The target is an autotransporter from Solirubrobacterales, and the stretch used here may be only one domain of it. The binder is a 76-residue helical miniprotein. Every pose here is a predicted structure, and every ranking comes from scoring the interface in such predictions; nothing has been measured.

Target sequence: MATSSATATGRDRPVKEHVDLVLVKKSGMTKFEHKGRATGTVAGTVRSRITLTHSVVLKGTVTITTAAGAVRMTVDGRARSLGLRTKFTGKATIAGGTGRYAKATGVGRFTGVVNRDTWHATIDATGTYRY

Starting design: MPYTMEEIRALAARIEAIMPGNRDARLEIFRRDPRLKELTRAFLASPDPNDPEQREAAEVLEVALEIVEENERARQ

Folding the sequences together gives this model.
């Protein structure tokens, strides 16, 4: 089995993203689907599905779709503040992709703010990736 | 101000049923019954953190109260 392109063909590159998200679907206080737009290193449309445990621990998936392919990520995070505008921080890990990003790997950290009235979110993330 | 948990539970349920982002519906609840702002403040002064129902109600009501107070400041 050939592994060279997945493990050795490129070097880690910096990534910087800004993402704006609006709520698409909410099931109680635990399940959320968002859509939005990413700008920065990988620019495109975004879809996410998030499970929020006790309003504090978030886990889920995020996909950025571009003309050249899609990047799918898993995210893990935690609330760092309370109130109407709640700050979250966490980690994002590339879990797969399509097209240009079919063999992508990477990891990053994010900080976001969620408005707990509208559930809109803004997120800034940095990290490294290969593709 | 005295309150019962039945009142707090009912208020939190009404607020949670409102569609996200519908500020006018949230504000209208408190406009129609001015006692509810003080009732909410009394509850939020010391909710029981070991009772999941009270913890959830406190989260919902804290956000609603912040919206009401933000609106009041904006109208000055």
């Amino acid at each position: 089995m050939a592994t060279s392109s997945a493990t050795a063909t490129g070097r880690d590159r910096p990534v910087k993203e800004h993402v704006d998200l609006v709520l698409v679907k909410k099931s109680g206080m635990t399940k959320f689907e968002h859509k939005g737009r990413a700008t920065g290193t990988v620019a495109g449309t975004v879809r996410s599905r998030i499970t929020l445990t006790h309003s504090v621990v978030l886990k889920g998936t995020v996909t950025i779709t571009t003309a050249a392919g899609a990047v799918r990520m898993t995210v893990d995070g935690r609330a760092r503040s309370l109130g109407l505008r709640t700050k979250f921080t966490g980690k994002a890990t590339i879990a797969g992709g399509t097209g240009r990003y079919a063999k992508a790997t990477g990891v990053g950290r994010f900080t976001g703010v969620v408005n707990r009235d509208t559930w809109h979110a803004t997120i800034d993330a940095t990290g490294t990736y290969r593709y | 101000m005295p309150y019962t948990m039945e009142e707090i539970r009912a208020l939190a349920a009404r607020i949670e049923a409102i569609m996200p982002g519908n500020r006018d519906a949230r504000l209208e609840i408190f406009r129609r019954d001015p006692r509810l702002k003080e009732l909410t403040r009394a509850f939020l002064a010391s909710p029981d953190p070991n009772d999941p129902e009270q913890r959830e109600a406190a989260e919902v009501l804290e956000v609603a109260l912040e919206i009401v107070e933000e609106n009041e400041r904006a109208r000055q």

In its predicted pose, the starting design sits on target strands and loops, touching them mostly through helix 4. There, Glu59 hydrogen-bonds to target Ser55, Val63 and Ile67 lie against target Leu84, Glu66 hydrogen-bonds to the Leu84 backbone, and Glu70 forms a salt bridge with target Arg85. At the other end, Glu16 on helix 1 pairs with target Lys26, Pro20 rests on target Leu23 and Thr118, and Gly21 and Arg26 both engage target Asp117. This design is the first reference. Each variant is built on the current reference and compared with it.

## Variant 1: Asn71His

Asn71His, near the end of helix 4, ranks about level with the reference, which stays in place. Asn71 has no lasting contact with the target, and neither does His71. A swap between two polar side chains that both miss the target probably has little to act on.

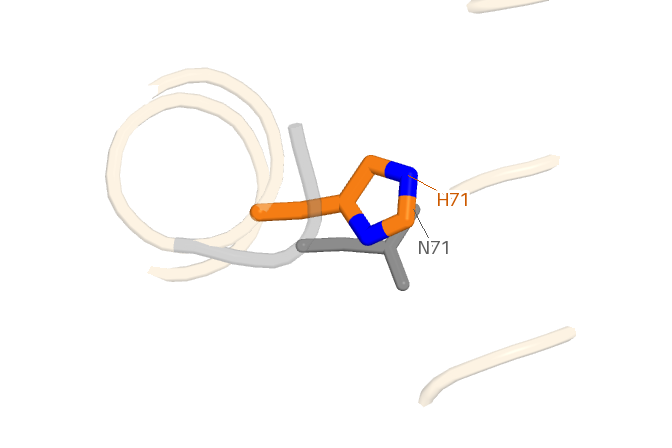
Close-up of Asn71His, with the old side chain in gray and the new one in orange; target residues are drawn in blue in these close-ups, but none is near enough to appear here. Dashes in these pictures mark polar contacts in a single prediction; the text goes by what most predictions agree on, which may be fewer bonds.

## Variant 2: Arg23Thr + Glu70Tyr

Arg23Thr on helix 2 plus Glu70Tyr on helix 4 ranks far lower, so the reference is kept. Arg23 only grazes target Asp117, whereas Glu70 holds a salt bridge with target Arg85. The variant has no reliable predicted pose, so its new contacts can't be read. Tyrosine carries no charge to offer Arg85, which may contribute, but the two changes are not separated.

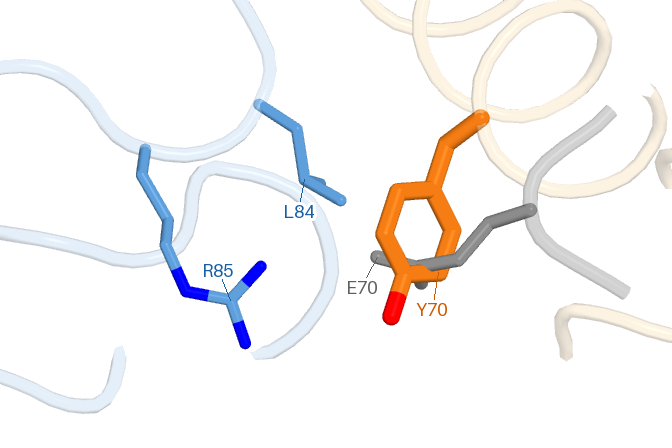
Close-up of Glu70Tyr with target Leu84 and Arg85.

## Variant 3: Arg26Tyr

Arg26Tyr, a single change on helix 2, comes out far behind in the prediction. The reference stands. Arg26 makes a salt bridge with target Asp117, and with tyrosine there the model no longer settles on a pose. The likely reason is the lost positive charge, since an aromatic ring can't replace it opposite an aspartate.

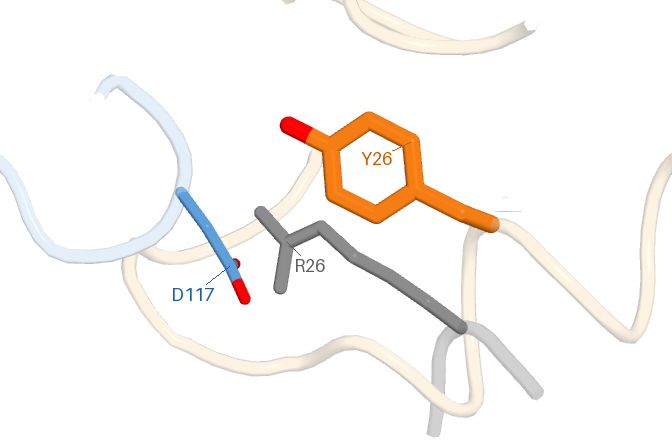
Close-up of Arg26Tyr with target Asp117.

## Variant 4: Pro20Gly + Arg26Phe + Glu59Asn

Pro20Gly in the loop after helix 1, Arg26Phe on helix 2 and Glu59Asn on helix 4 together are far inferior by the score, and the reference is unchanged. The three original residues cover target Leu23 and Thr118, pair with target Asp117, and hydrogen-bond to target Ser55, respectively. The variant's pose is too uncertain to show what replaces these contacts. Phenylalanine, like tyrosine, lacks the charge to pair with Asp117, though the other two changes may also do harm.

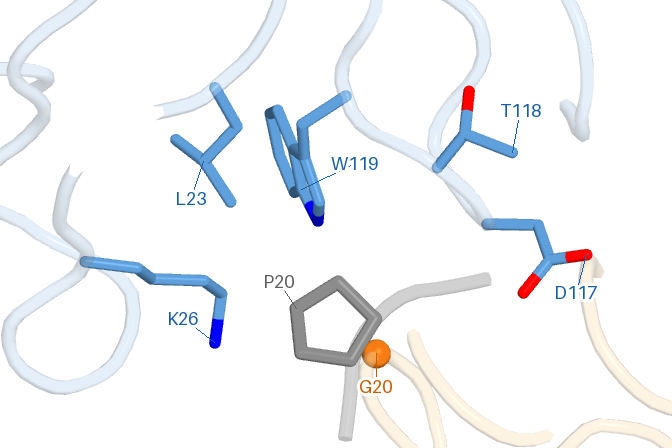
Close-up of Pro20Gly, laid onto the reference's pose, with target Leu23, Lys26, Asp117, Thr118 and Trp119.

## Variant 5: Pro20Val + Ile67Arg

Pro20Val in the loop plus Ile67Arg on helix 4 ranks far lower than the reference, which carries on. Pro20 covers target Leu23 and Thr118, while Ile67 sits against target Leu84 and Asp117. No dependable pose emerges for the pair. Arginine puts a charge where a greasy side chain met Leu84, a plausible source of trouble, but valine's share is unknown.

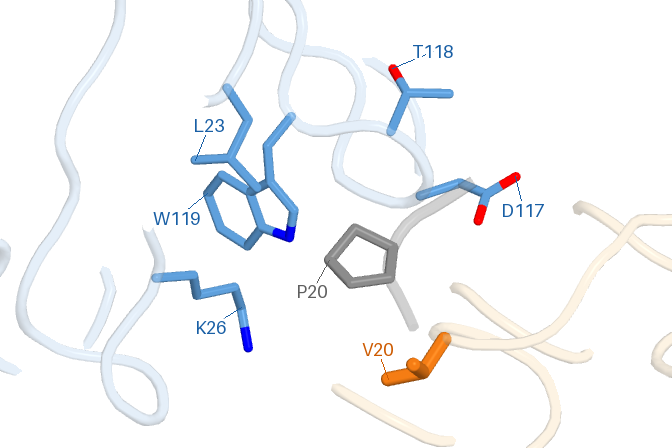
Close-up of Pro20Val, laid onto the reference's pose, with target Leu23, Lys26, Asp117, Thr118 and Trp119.

## Variant 6: Thr40Val

Thr40Val on helix 3 is roughly equal to the reference by the score, and it is not carried forward. Neither side chain has a lasting target contact. Elsewhere, Glu59 trades its hydrogen bond to target Ser55 for simple packing against it, and Val63 now touches target Gly83. With position 40 away from the target, a neutral result is unsurprising.

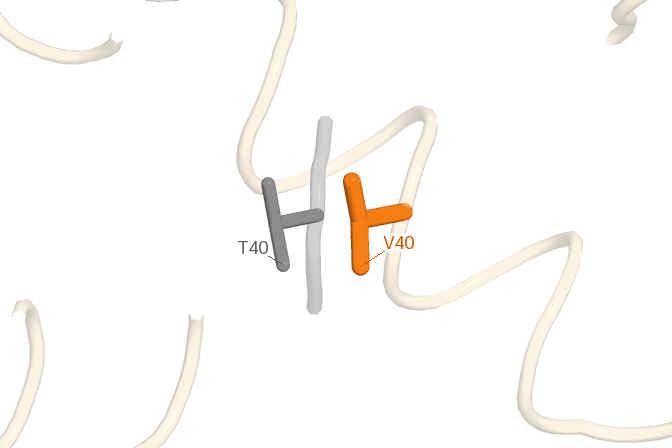
Close-up of Thr40Val, with no target residue near enough to be drawn.

## Variant 7: Gly21Glu + Glu66Asp

Gly21Glu in the loop plus Glu66Asp on helix 4 comes out far behind, leaving the reference as it was. Gly21 hydrogen-bonds to target Asp117 through its own backbone; Glu66 lies on target Leu84 and hydrogen-bonds to that residue's backbone through its side chain. The variant's pose can't be trusted. A glutamate at 21 would bring negative charge close to Asp117, which may repel it, yet the effect of Asp66 isn't isolated.

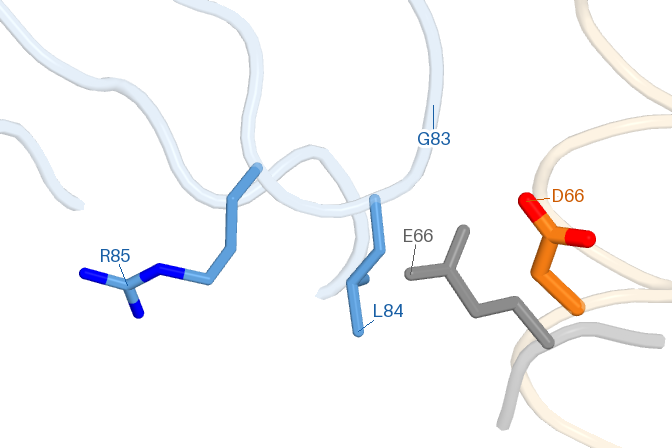
Close-up of Glu66Asp with target Gly83, Leu84 and Arg85.

## Variant 8: Ile67His

Ile67His, alone on helix 4, ranks far lower, and the reference holds. Ile67 packs against target Leu84 and Asp117; with histidine, the predicted pose falls apart. Histidine is more polar than isoleucine, so it is probably a poorer partner for the greasy Leu84.

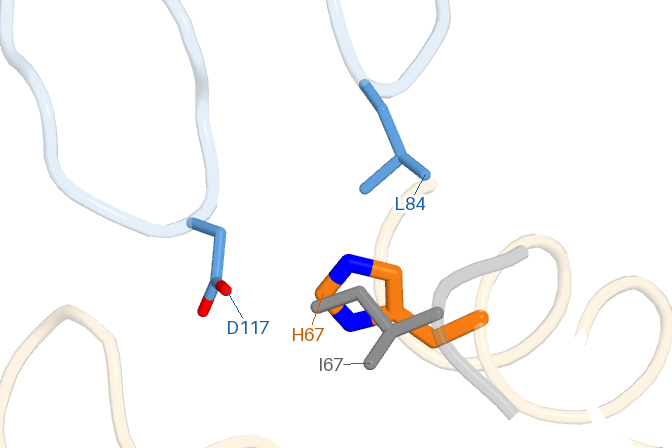
Close-up of Ile67His with target Leu84 and Asp117.

## Variant 9: Arg26Lys + Thr40Val + Glu59Gln

Arg26Lys on helix 2, Thr40Val on helix 3 and Glu59Gln on helix 4 together rank far higher, and this variant becomes the new reference. Binder Lys26 keeps the salt bridge with target Asp117, as its positive charge would suggest. Val40 still touches nothing lasting. Gln59 gives up the hydrogen bond to target Ser55 but packs on Ser55 and Arg116. Thr40Val made no difference by itself, so the gain probably needs one or both of the others; which one stays open.

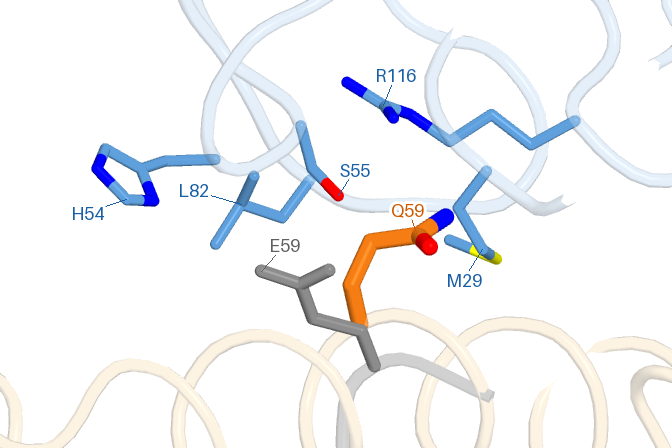
Close-up of Glu59Gln with target Met29, His54, Ser55, Leu82 and Arg116.

## Variant 10: Glu62His

Glu62His on helix 4 is superior by the score and is taken forward as the reference. Both the old glutamate and the new histidine pack on target Gly83. Nearby, the Gln59 side chain gains a hydrogen bond to the backbone of target Leu82. The contact at 62 itself hardly changes, so the contacts don't clearly explain the gain.

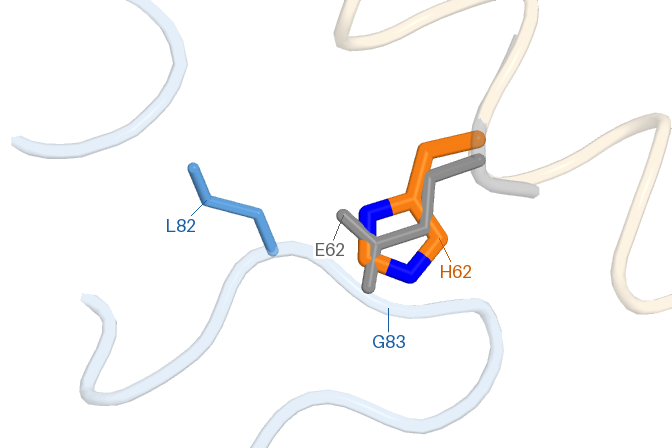
Close-up of Glu62His with target Leu82 and Gly83.

## Variant 11: Met19Glu + Pro49Leu

Met19Glu and Pro49Leu, both in loops, together come out ahead in the prediction, and the pair joins the reference. Position 19 has no lasting contact before or after. Pro49 has none either, but Leu49 lightly touches target Leu82, a natural match between greasy side chains. Around it, Pro52 now packs on target His54, and Arg55 packs on Val56 and Leu82 while losing a hydrogen bond to His54. Gln59 drops its contact with Met29 and its hydrogen bond to the Leu82 backbone. The credit can't be divided between the two changes.

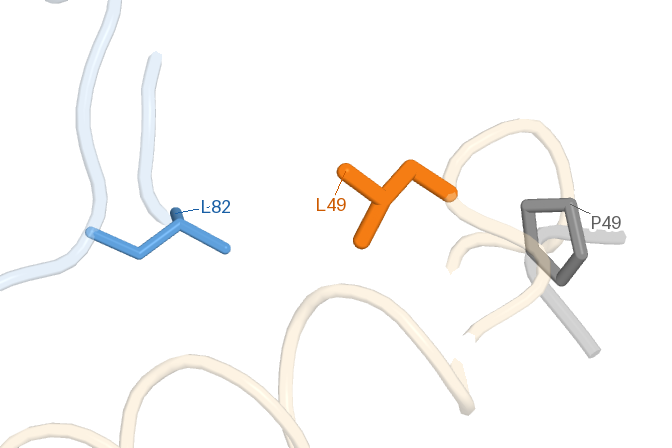
Close-up of Pro49Leu with target Leu82.

## Variant 12: Pro20Asp + Glu56Ala + Gln59Glu

Pro20Asp in the loop, with Glu56Ala and Gln59Glu on helix 4, ranks far lower; the reference remains. Pro20 now covers target Leu23, Thr118 and Trp119. Asp20 instead forms a salt bridge with target Lys26, but Glu16 loses its own bridge to that same lysine, so the charge pairing is probably moved rather than added. Ala56 loses all of Glu56's contact with target Met29 and His54. Glu59 keeps Ser55 but lets go of Leu82 and Arg116. The three effects can't be weighed separately.

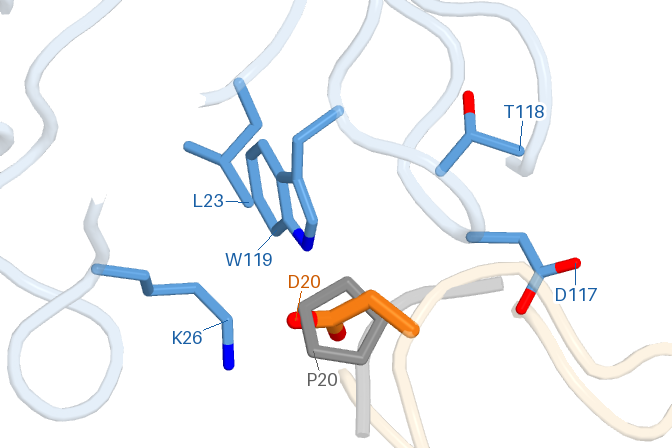
Close-up of Pro20Asp with target Leu23, Lys26, Asp117, Thr118 and Trp119.

## Variant 13: Leu49Ser

Leu49Ser, a lone loop change, ranks lower than the reference, which is retained. The light touch on target Leu82 disappears, Pro52 leaves His54, and Arg55 leaves His54 and Val56. Gln59 regains target Met29 and the Leu82 backbone, and Gly21 gains a backbone hydrogen bond to Asp117, without making up the difference. Small, polar serine probably can't supply leucine's greasy surface.

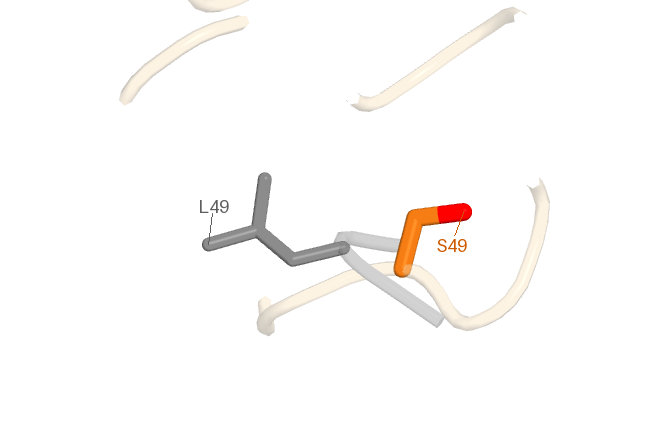
Close-up of Leu49Ser, with the old binder laid onto the new pose and no target residue near enough to be drawn.

## Variant 14: Asn22Ala + Gln59Leu + Glu70Arg

Asn22Ala in the loop, with Gln59Leu and Glu70Arg on helix 4, is far inferior by the score, so the reference doesn't move. Position 22 grazes target Asp117 either way. Leu59 still packs on Ser55 and Leu82 but loses Arg116 and both hydrogen bonds. Arg70 rests on Leu84 in place of the salt bridge with target Arg85; two positive charges there should repel, a likely part of the drop.

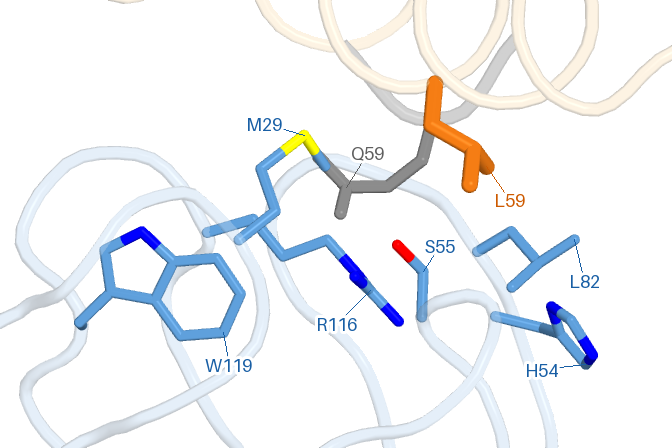
Close-up of Gln59Leu with target Met29, His54, Ser55, Leu82, Arg116 and Trp119.

## Variant 15: Pro52Leu + Glu56Arg + Glu66Met

Pro52Leu, Glu56Arg and Glu66Met, all on helix 4, together fall far behind in the prediction. The reference is untouched. Pro52 packs on target His54, Glu56 packs on Met29 and hydrogen-bonds to His54, and Glu66 contacts Gly83 and Leu84. The new pose is unreliable, so none of the replacements can be judged by its contacts. Reversing the charge at 56 may hurt beside His54, but the blame can't be assigned.

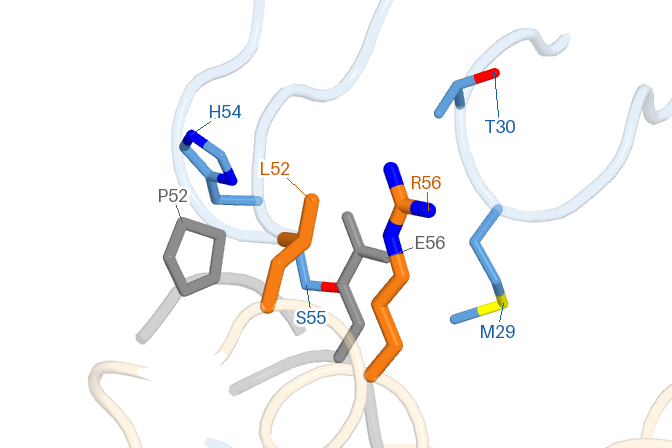
Close-up of Glu56Arg and Pro52Leu with target Met29, Thr30, His54 and Ser55.

## Variant 16: Glu66Ala

Glu66Ala on helix 4 ranks about even with the reference, which is kept. Ala66 still packs on target Leu84 but gives up Gly83 and the hydrogen bond to the Leu84 backbone. Gln59 also loses its hydrogen bond to Arg116, and His62 its contact with Gly83. The remaining touch on Leu84 may be enough at this position.

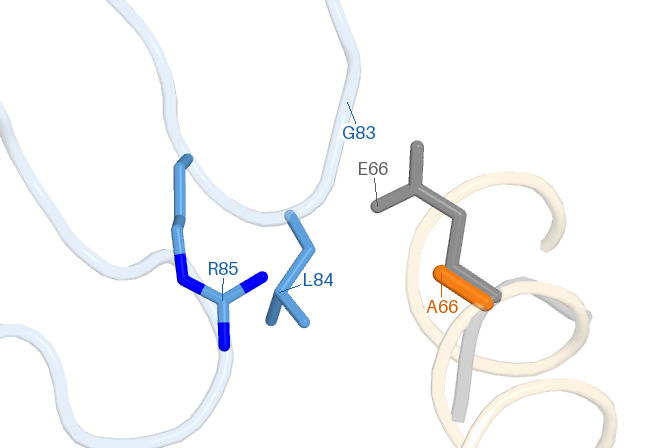
Close-up of Glu66Ala with target Gly83, Leu84 and Arg85.

## Variant 17: Glu56Gln

Glu56Gln on helix 4 ranks lower, and the reference stays. Gln56 keeps target Met29 but loses both packing and hydrogen bonding with His54. Glu16 also loses its salt bridge with target Lys26, Pro52 leaves His54, and Arg55 leaves Leu82, though Arg55 gains a hydrogen bond to the His54 backbone. Glutamine is nearly the same size as glutamate, so the missing negative charge is the likelier cause.

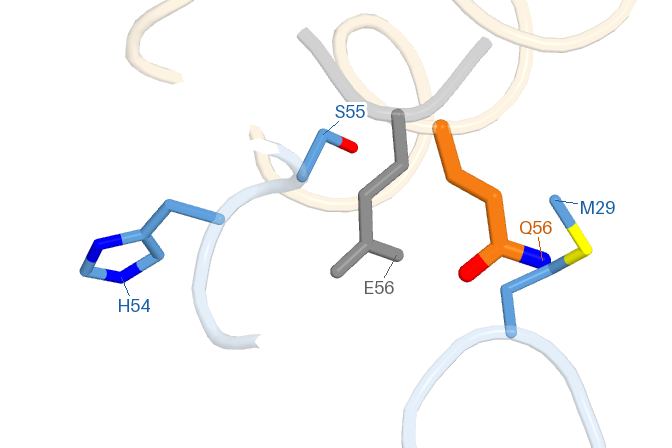
Close-up of Glu56Gln with target Met29, His54 and Ser55.

## The best design

The overall best is the reference set by Met19Glu + Pro49Leu, which also carries Arg26Lys, Thr40Val, Glu59Gln and Glu62His. It ranks far higher than the starting design, with a confidently predicted interface.

Final design: MPYTMEEIRALAARIEAIEPGNRDAKLEIFRRDPRLKELVRAFLASPDLNDPEQREAAQVLHVALEIVEENERARQ

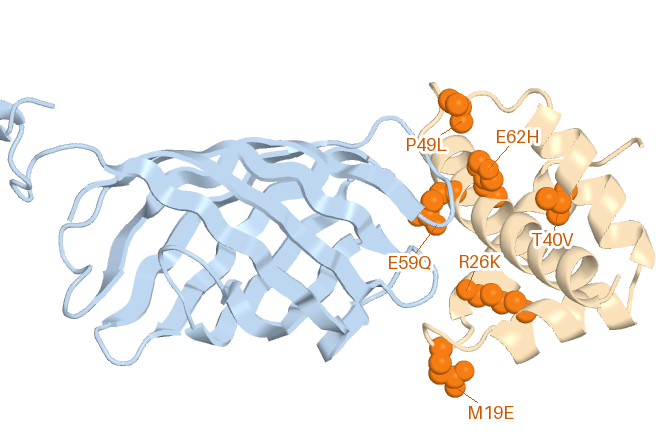
The whole final complex, with the target in pale blue, the binder in pale orange, and side chains that differ from the start as orange spheres.

## What this target wants from a binder

The predictions favor charges matched to the target's own. Position 26 needs a positive side chain for target Asp117: lysine works in the best design, while tyrosine alone is far worse. Glu70 faces target Arg85, and both variants that replace it fall far behind, though always alongside other changes. Glu16 pairs with target Lys26 but is never changed itself.

Position 67 wants a greasy side chain against target Leu84; histidine alone is heavily penalized. Leucine is favored over serine at 49. In the loop, Pro20 and Gly21 look worth keeping, since every variant that alters them ranks far lower, but none tests either alone.

On helix 4, Glu56 is favored over glutamine near target His54. Gln59, polar yet able to pack, belongs to the best design, although its own contribution is never isolated. Histidine beats glutamate at 62 for reasons the contacts leave open. Position 66 tolerates alanine, and 40 and 71 accept the single swaps tried, so these look like freer places to vary.

What to avoid, then, is removing or reversing a charge that has a partner on the target, or putting a polar group against Leu84 at position 67. A new salt bridge is also a doubtful bargain if it displaces an existing one.